The site on this target poses a mixed chemical problem. Greasy side chains (Val16, Ile96, Ile98) and small ones (Ala12, Ser13) lie close to acidic Asp17 and Glu24 and polar Asn9 and Asn99, while a loop running from Ala19 to Ala23 offers backbone groups for hydrogen bonding. A binder has to satisfy all of these at once.

The target is a YezG family immunity protein from Xanthomonas, possibly one domain of it. Its sequence: MKSDNEIYNEIASILVDAAPADAEKLKINAEMKHGDDHCKSVYYYENKDGHEDWFIPNGKDINEKIMDLLIDLRRYFRLNNLFKDGSPWVAISMVIDINKSKVYSDFFYE

The binder is a nanobody, numbered sequentially along the chain shown. The starting design: QVQLQESGGGLVQAGGSLRLSCAASGNILSLGTVGWYRQAPGKEREFVAAILFLGSTDYADSVKGRFTISRDNAKNTVYLQMNSLKPEDTAVYYCASYRTGYWGQGTQVTVSS

In silico complex, binder last:
């Protein structure tokens, strides 16, 4: 089983590789609900001038790859008792700062 | 335009070592995943190793345990340390950025028996 850090790294690498060339920060908002059969992802970038916009990741099956990795991340949380009050999170927000090589995540519960 | 330049190739005897460098003309982190590939005469270009944005690594089965990929962000350079070299490692080695699709010009590695 992949560790949580390995999963964050894979998500970040997929998004950086798929992002607009001038992007310096990326954000993903992913809603999953309680099952492993739903994931709605929206992707945003910010360039050096502070311009922000959404984008469609460049690549094959990016939404599916991200969904699979987020399913693995929730499984990691369950097996390691990391959920708040035992209930799985239903959404995640990740921010990637490309130039600082930093990833930040926030989890959302019902 | 960010350019990639490989160096460090040469002639080495089997069992020897070489370190290849892939120097970027700009910020290496902006290139996303950086990979090493190789192409021997008459063969297709094949994957060797990659280093992901946050530093995780991936290797072809044929080089695991012998080759190590690394990145020095301050020098904007990715390295490939190649140990226990075999004649079948003889090839032109290329580095490439997954984000930009840019390739270096390649560096020749020749391993004599």
């Amino acid at each position: 089983m992949k560790s949580d850090n390995e999963i964050y790294n894979e998500i970040a690498s997929i998004l950086v590789d798929a992002a607009p060339a001038d992007a310096e920060k990326l954000k993903i908002n992913a809603e999953m609900k309680h099952g492993d059969d739903h994931c709605k992802s929206v992707y945003y970038y910010e360039n050096k001038d502070g311009h922000e916009d959404w984008f469609i990741p460049n690549g094959k099956d990016i939404n599916e790859k991200i969904m699979d990795l987020l399913i693995d991340l929730r499984r990691y949380f369950r097996l390691n008792n990391l959920f708040k009050d035992g209930s799985p999170w239903v959404a995640i927000s990740m921010v990637i700062d490309i130039n600082k090589s930093k990833v930040y995540s926030d989890f959302f519960y019902e | 335009q960010v350019q990639l330049q490989e160096s460090g190739g040469g002639l080495v005897q089997a069992g020897g070592s070489l370190r290849l460098s892939c120097a970027a003309s700009g910020n290496i982190l902006s290139l996303g995943t950086v990979g090493w590939y190789r192409q021997a005469p008459g063969k297709e270009r094949e994957f060797v190793a990659a280093i992901l944005f946050l530093g995780s690594t991936d290797y072809a089965d044929s080089v695991k345990g012998r080759f190590t990929i690394s990145r020095d962000n301050a020098k904007n350079t990715v390295y490939l340390q190649m140990n226990s070299l075999k004649p079948e490692d003889t090839a032109v080695y290329y580095c490439a950025s997954y984000r930009t699709g840019y390739w270096g010009q390649g560096t020749q590695v020749t391993v004599s028996s």

Every structure here is modelled, and every effect on binding is calculated by computer rather than measured in an experiment. Whether any of these designs really binds is unknown.

In the starting model, the binder's Phe53, in CDR2, lies against target residues Ser13, Val16, Ile96, Ile98 and Ser101. Thr33 in CDR1 hydrogen-bonds to Asp17, and Arg99 in CDR3 reaches the loop backbone. This design is the first current lead.

## Round 1: positions 29 and 33

Problem: Two CDR1 substitutions are made together, Leu29Phe and Thr33Asp. Would the variant be preferred over the current lead for engaging the target?

Solution: No, the lead is predicted to bind far better, and it stays. Leu29 makes only slight contact with Ile98, Asn99 and Ser101, but Thr33 hydrogen-bonds to Asp17 through both backbone and side chain. The variant has no reliable modelled placement. Asp33 would bring a negative charge near the target's own Asp17, a likely handicap, though the pair cannot be separated.

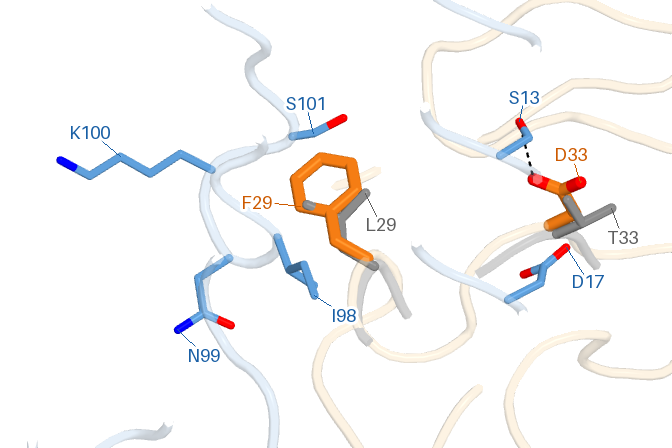
Leu29Phe and Thr33Asp, with the old side chains gray, the new ones orange and target residues Ser13, Asp17, Ile98, Asn99, Lys100 and Ser101 blue. These views use one predicted model apiece and draw its polar contacts as dashes; a bond that most other predictions lack is treated as absent in the text.

## Round 2: position 98

Problem: How would Tyr98Lys, in CDR3, change the interaction with the target?

Solution: It likely wouldn't change it; predicted binding is about level, and the lead stays. Tyr98 only grazes the target's Asp17, whereas Lys98 rests against it. Opposite charges should suit each other here, yet the contacts don't explain why the closer approach brings no predicted gain.

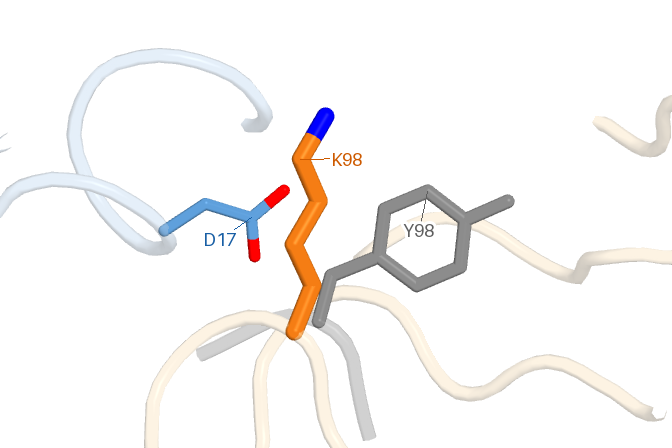
Tyr98Lys beside target residue Asp17.

## Round 3: position 53

Problem: Evaluate the effect of Phe53Leu, in CDR2, on the predicted affinity of the binder for the target.

Solution: Predicted affinity decreases greatly, and the lead keeps Phe53. That residue covers Ser13, Val16, Ile96, Ile98 and Ser101, and its backbone hydrogen-bonds to Ser13. With Leu53 no trustworthy pose emerges. Leucine is still nonpolar, so the loss probably reflects its smaller size and missing aromatic ring.

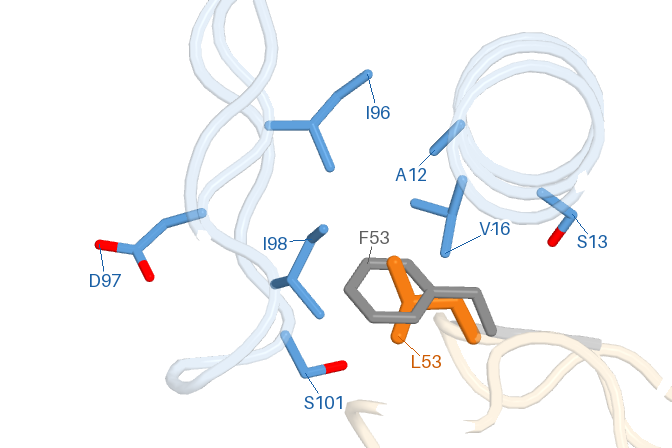
Phe53Leu beside target residues Ala12, Ser13, Val16, Ile96, Asp97, Ile98 and Ser101.

## Round 4: position 30

Problem: How does the Ser30Leu variant, changed in CDR1, stack up against the current lead on predicted binding?

Solution: Ahead of it, so Leu30 is carried forward. Ser30 merely brushes Ile98; Leu30 lies against both Ile98 and Glu24. The gain comes despite two losses elsewhere: the Phe53 backbone hydrogen bond to Ser13 and the Arg99 side-chain hydrogen bond to the backbone of Ala21. A larger, nonpolar side chain probably suits Ile98 better than a small polar one.

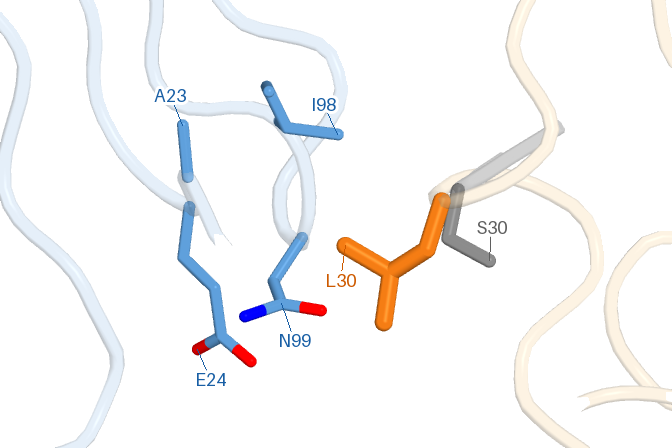
Ser30Leu beside target residues Ala23, Glu24, Ile98 and Asn99.

## Round 5: position 98 again

Problem: Tyr98Lys returns, now on the lead that carries Leu30. Would this variant be preferred for engaging the target?

Solution: No; neither is predicted to bind better, and the lead keeps Tyr98. As before, a glancing touch on Asp17 becomes fuller contact through Lys98. The charges are complementary, but the new contact again leaves predicted binding about where it was, for reasons the model doesn't show.

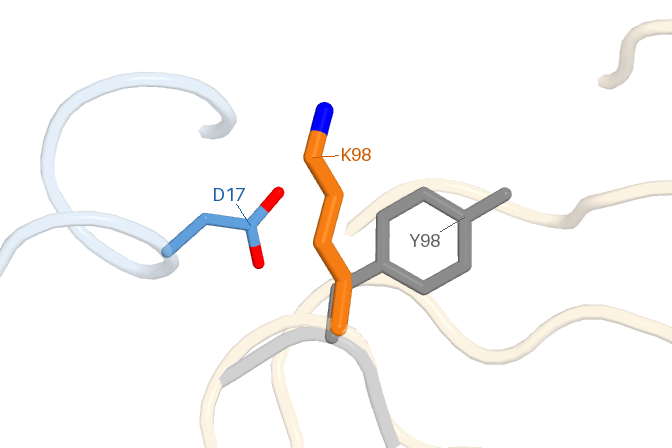
Tyr98Lys beside target residue Asp17, in the second test of this substitution.

## Round 6: position 54

Problem: How would Leu54Ala, in CDR2, change the interaction with the target?

Solution: It is predicted to strengthen it greatly, and Ala54 joins the lead. Leu54 touches Asn9 and Ser101. Ala54 gives up Ser101 but stays against Asn9, and its backbone gains a hydrogen bond to Ser13. A small side chain may simply fit better than a bulky greasy one beside these polar neighbors.

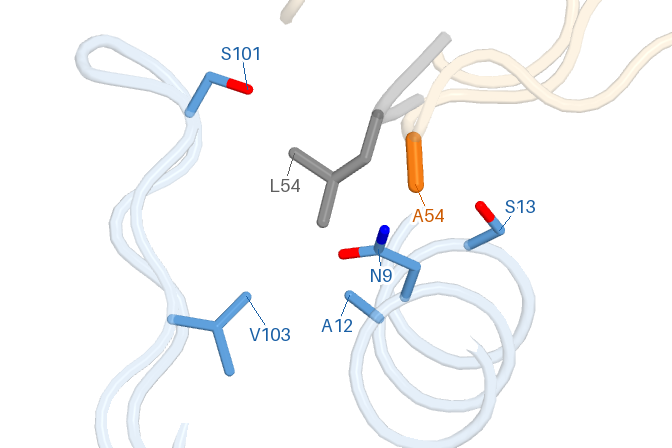
Leu54Ala beside target residues Asn9, Ala12, Ser13, Ser101 and Val103.

## Round 7: position 53, threonine

Problem: Evaluate the effect of Phe53Thr on the predicted affinity of the binder for the target.

Solution: Predicted affinity falls sharply, and the lead is unchanged. In this lead Phe53 touches Ala12 as well as Ser13, Val16, Ile96, Ile98 and Ser101. The threonine variant finds no dependable placement. Threonine is smaller and more polar, so it probably cannot cover the same greasy surface.

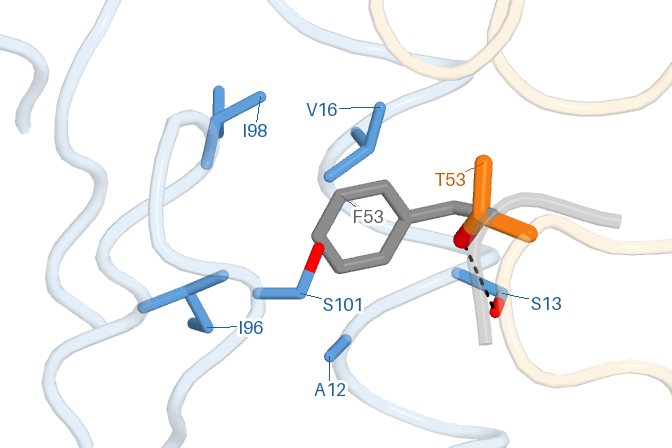
Phe53Thr beside target residues Ala12, Ser13, Val16, Ile96, Ile98 and Ser101.

## Round 8: position 53, histidine

Problem: How does the Phe53His variant stack up against the current lead on predicted binding?

Solution: Far behind it, so Phe53 stays. Histidine keeps an aromatic ring, but a polar one, and the model cannot place the variant with confidence. Polarity is the likely drawback next to Val16, Ile96 and Ile98, which Phe53 covers in the lead.

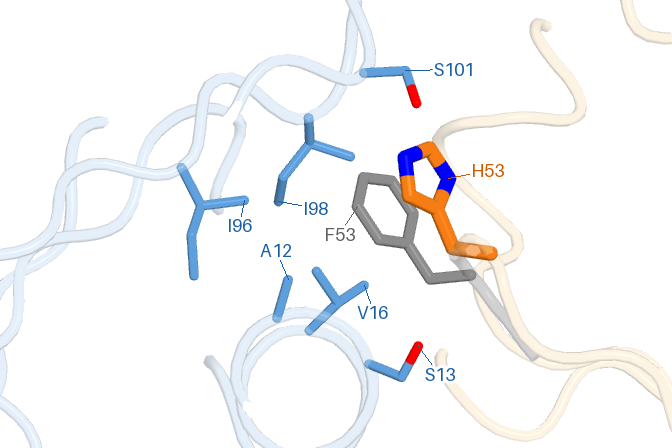
Phe53His, laid onto the earlier design's pose, beside target residues Ala12, Ser13, Val16, Ile96, Ile98 and Ser101.

## Round 9: position 30, proline

Problem: Would the Leu30Pro variant be preferred over the current lead for engaging the target?

Solution: No, the lead is predicted to bind far better and keeps Leu30. Pro30 still touches Ile98 and adds Asn99, but leaves Glu24. Elsewhere, Asn27 loses its hydrogen bond to Asn99, while Arg99 regains one to the backbone of Ala21. The lost contacts may contribute, but they don't clearly account for so large a drop.

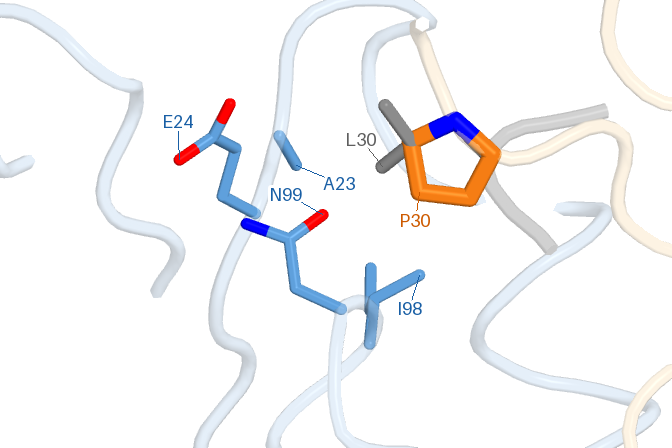
Leu30Pro beside target residues Ala23, Glu24, Ile98 and Asn99.

## Round 10: position 99

Problem: How would Arg99Leu, in CDR3, change the interaction with the target?

Solution: It is predicted to weaken it severely, and Arg99 remains. The arginine side chain hydrogen-bonds to the backbone of Val16, Pro20 and Ala23 and lies against Val16, Asp17 and Ala21. The leucine variant yields no reliable pose. Leucine's side chain cannot form hydrogen bonds and carries no charge, which probably explains much of the loss.

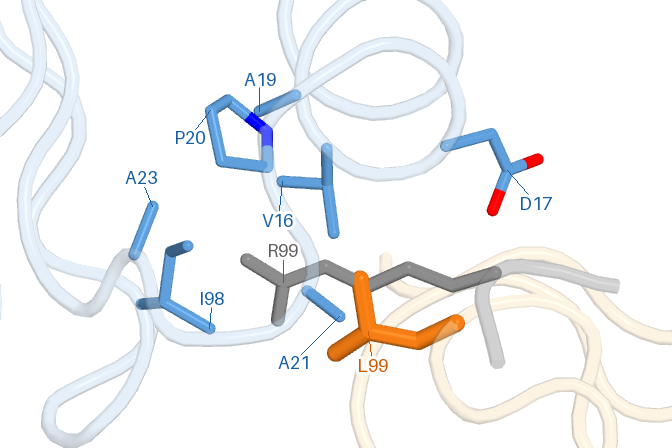
Arg99Leu, laid onto the earlier design's pose, beside target residues Val16, Asp17, Ala19, Pro20, Ala21, Ala23 and Ile98.

## Round 11: positions 30 and 98

Problem: Leu30Ile and Tyr98His are made together. Evaluate their joint effect on the predicted affinity of the binder for the target.

Solution: Predicted affinity decreases, and neither substitution is kept. Ile30 still rests against Ile98 but no longer against Glu24, while His98, like Tyr98, only skims Asp17. The lost Glu24 contact may matter, but the pair does not show which substitution is responsible.

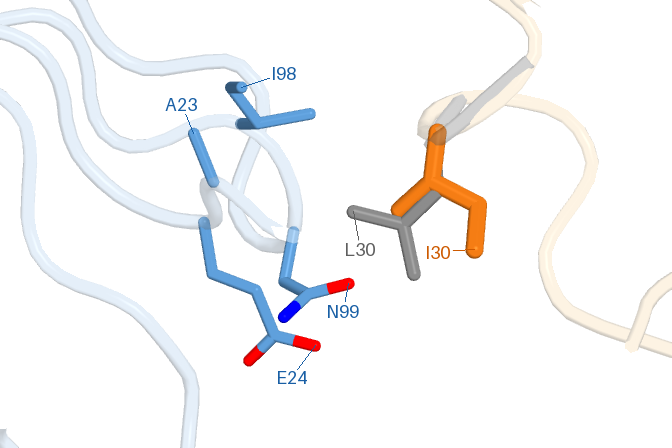
Leu30Ile, from the variant that also carries Tyr98His, beside target residues Ala23, Glu24, Ile98 and Asn99.

## Round 12: position 52

Problem: How does the Leu52Gly variant, changed in CDR2, stack up against the current lead on predicted binding?

Solution: Far behind it, so Leu52 stays. Leu52 sits against the target's Ser13. Glycine has no side chain to replace that contact, a probable reason for the drop, and the variant has no confidently modelled position.

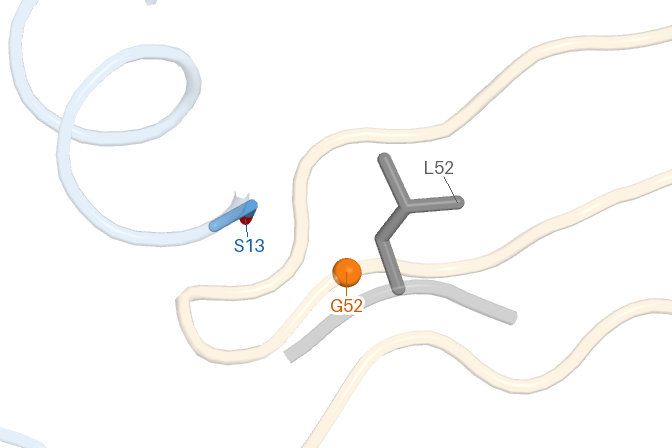
Leu52Gly beside target residue Ser13.

## Round 13: position 32

Problem: Would the Gly32Phe variant, changed in CDR1, be preferred over the current lead for engaging the target?

Solution: No, the lead is predicted to bind far better and keeps Gly32. This glycine lies close to Val16 and Asp17 with only light contact. Phenylalanine is much larger and probably crowds the spot; no convincing pose is found for it.

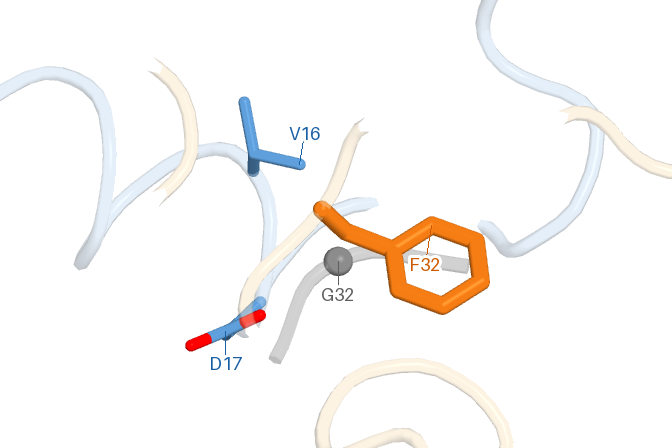
Gly32Phe beside target residues Val16 and Asp17.

## Round 14: position 53, proline

Problem: How would Phe53Pro change the interaction with the target?

Solution: It is predicted to weaken it drastically, and the lead holds on to Phe53. Proline is nonpolar, but smaller and not aromatic, so it probably cannot cover the surface from Ala12 to Ser101 that Phe53 does. The variant's own placement is too uncertain to read contacts from.

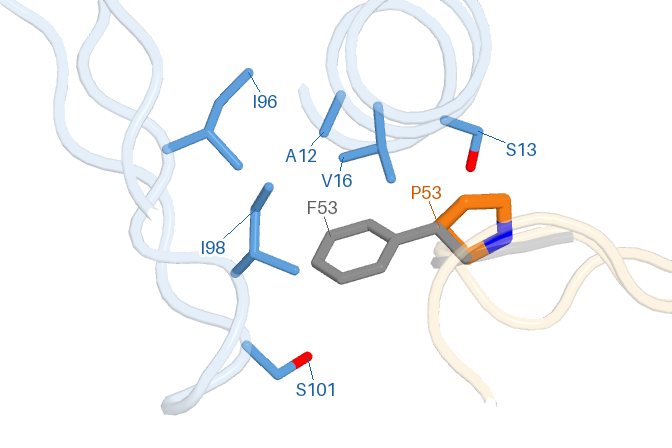
Phe53Pro, laid onto the earlier design's pose, beside target residues Ala12, Ser13, Val16, Ile96, Ile98 and Ser101.

## Round 15: positions 98 and 99

Problem: Tyr98Lys and Arg99Lys are made together in CDR3. Evaluate their joint effect on the predicted affinity of the binder for the target.

Solution: Predicted affinity increases, and both lysines enter the lead. Lys98 rests against Asp17. Lys99 hydrogen-bonds to the backbone of Ala21 and Ala23 and touches Ala21, giving up Arg99's contacts with Val16, Asp17 and Pro20. Lysine keeps the positive charge at 99. Tyr98Lys alone was level on two earlier leads, which hints at a role for Lys99 or for the pairing, but Arg99Lys is never tested alone.

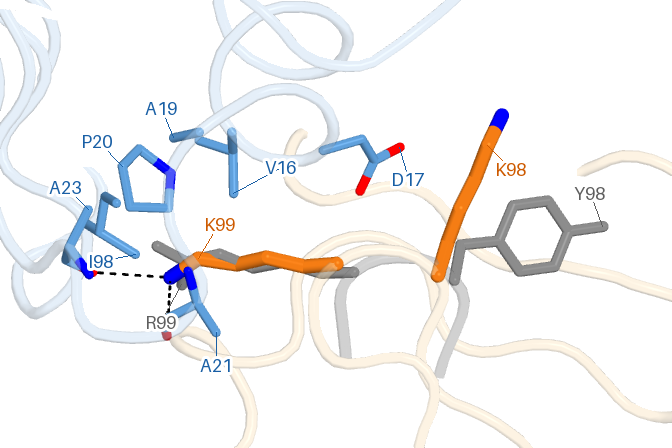
Tyr98Lys and Arg99Lys beside target residues Val16, Asp17, Ala19, Pro20, Ala21, Ala23 and Ile98.

## Round 16: positions 52 and 53

Problem: Leu52Met and Phe53Tyr are made together in CDR2. How does the variant stack up against the current lead on predicted binding?

Solution: Far behind it, and the lead is unchanged. Leu52 touches Ser13, and Phe53 spans Ala12 to Ser101; the double variant has no dependable pose. Tyrosine adds a polar hydroxyl to the aromatic ring, which may be unwelcome beside greasy residues, but the fault could lie with either substitution.

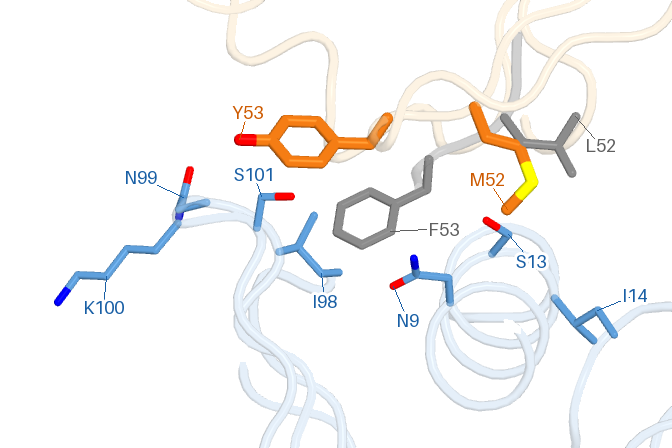
Leu52Met and Phe53Tyr, laid onto the earlier design's pose, beside target residues Asn9, Ser13, Ile14, Ile98, Asn99, Lys100 and Ser101.

## Round 17: position 100

Problem: Would the Thr100Lys variant, changed in CDR3, be preferred over the current lead for engaging the target?

Solution: No, the lead is predicted to bind better and keeps Thr100. Thr100 lightly touches Ala21; Lys100 holds no steady contact. Beside it, Lys99 trades its hydrogen bonds to the backbone of Ala21 and Ala23 for ones to Val16 and Pro20. That disturbance may be part of the cost.

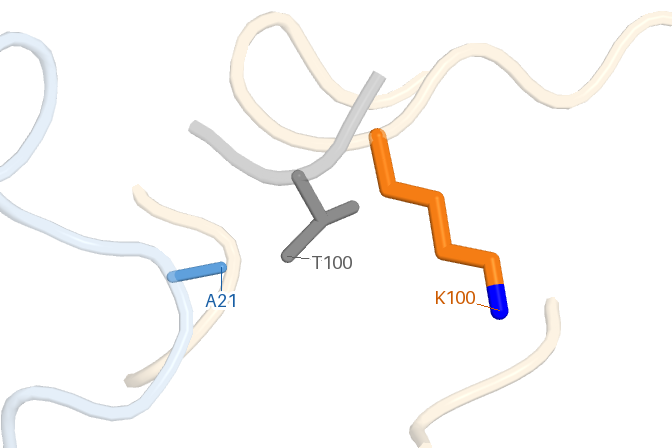
Thr100Lys beside target residue Ala21.

## The design that stands

The best design overall is the lead from round 15, carrying Ser30Leu, Leu54Ala, Tyr98Lys and Arg99Lys. It is predicted to bind far better than the start. Its sequence: QVQLQESGGGLVQAGGSLRLSCAASGNILLLGTVGWYRQAPGKEREFVAAILFAGSTDYADSVKGRFTISRDNAKNTVYLQMNSLKPEDTAVYYCASKKTGYWGQGTQVTVSS

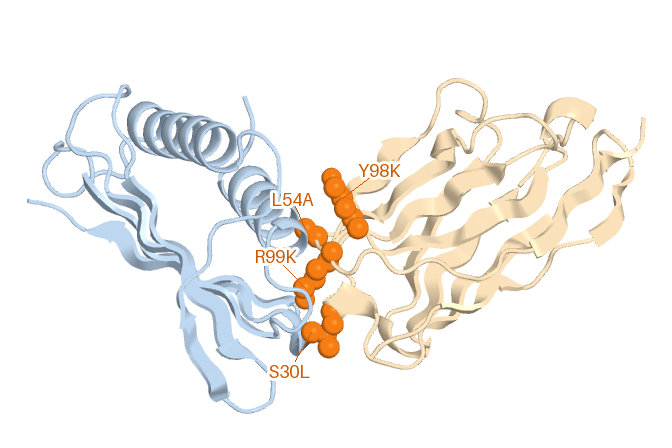
The whole final complex, with the target pale blue, the binder pale orange and the side chains that differ from the start shown as orange spheres.

## What this target wants from a binder

The predictions favor a large, aromatic, nonpolar side chain at 53, against Ala12, Val16, Ile96 and Ile98. Leucine, threonine, histidine and proline all fare far worse there, and tyrosine fails alongside Leu52Met. Leucine at 52 is also worth keeping, since glycine is costly.

At 30, leucine is favored over serine and proline; isoleucine looks weaker, but was tried only with Tyr98His. At 54, small alanine beats leucine. Glycine at 32 should not give way to bulky phenylalanine, and Thr33, bonded to Asp17, is best left alone, though its aspartate swap was tested only with Leu29Phe.

In CDR3, position 99 calls for a positively charged side chain that can hydrogen-bond to the loop backbone. Leucine is poor, and lysine does well together with Lys98. Lysine at 98 suits Asp17 but brings no predicted gain by itself, and a further lysine at 100 is best avoided.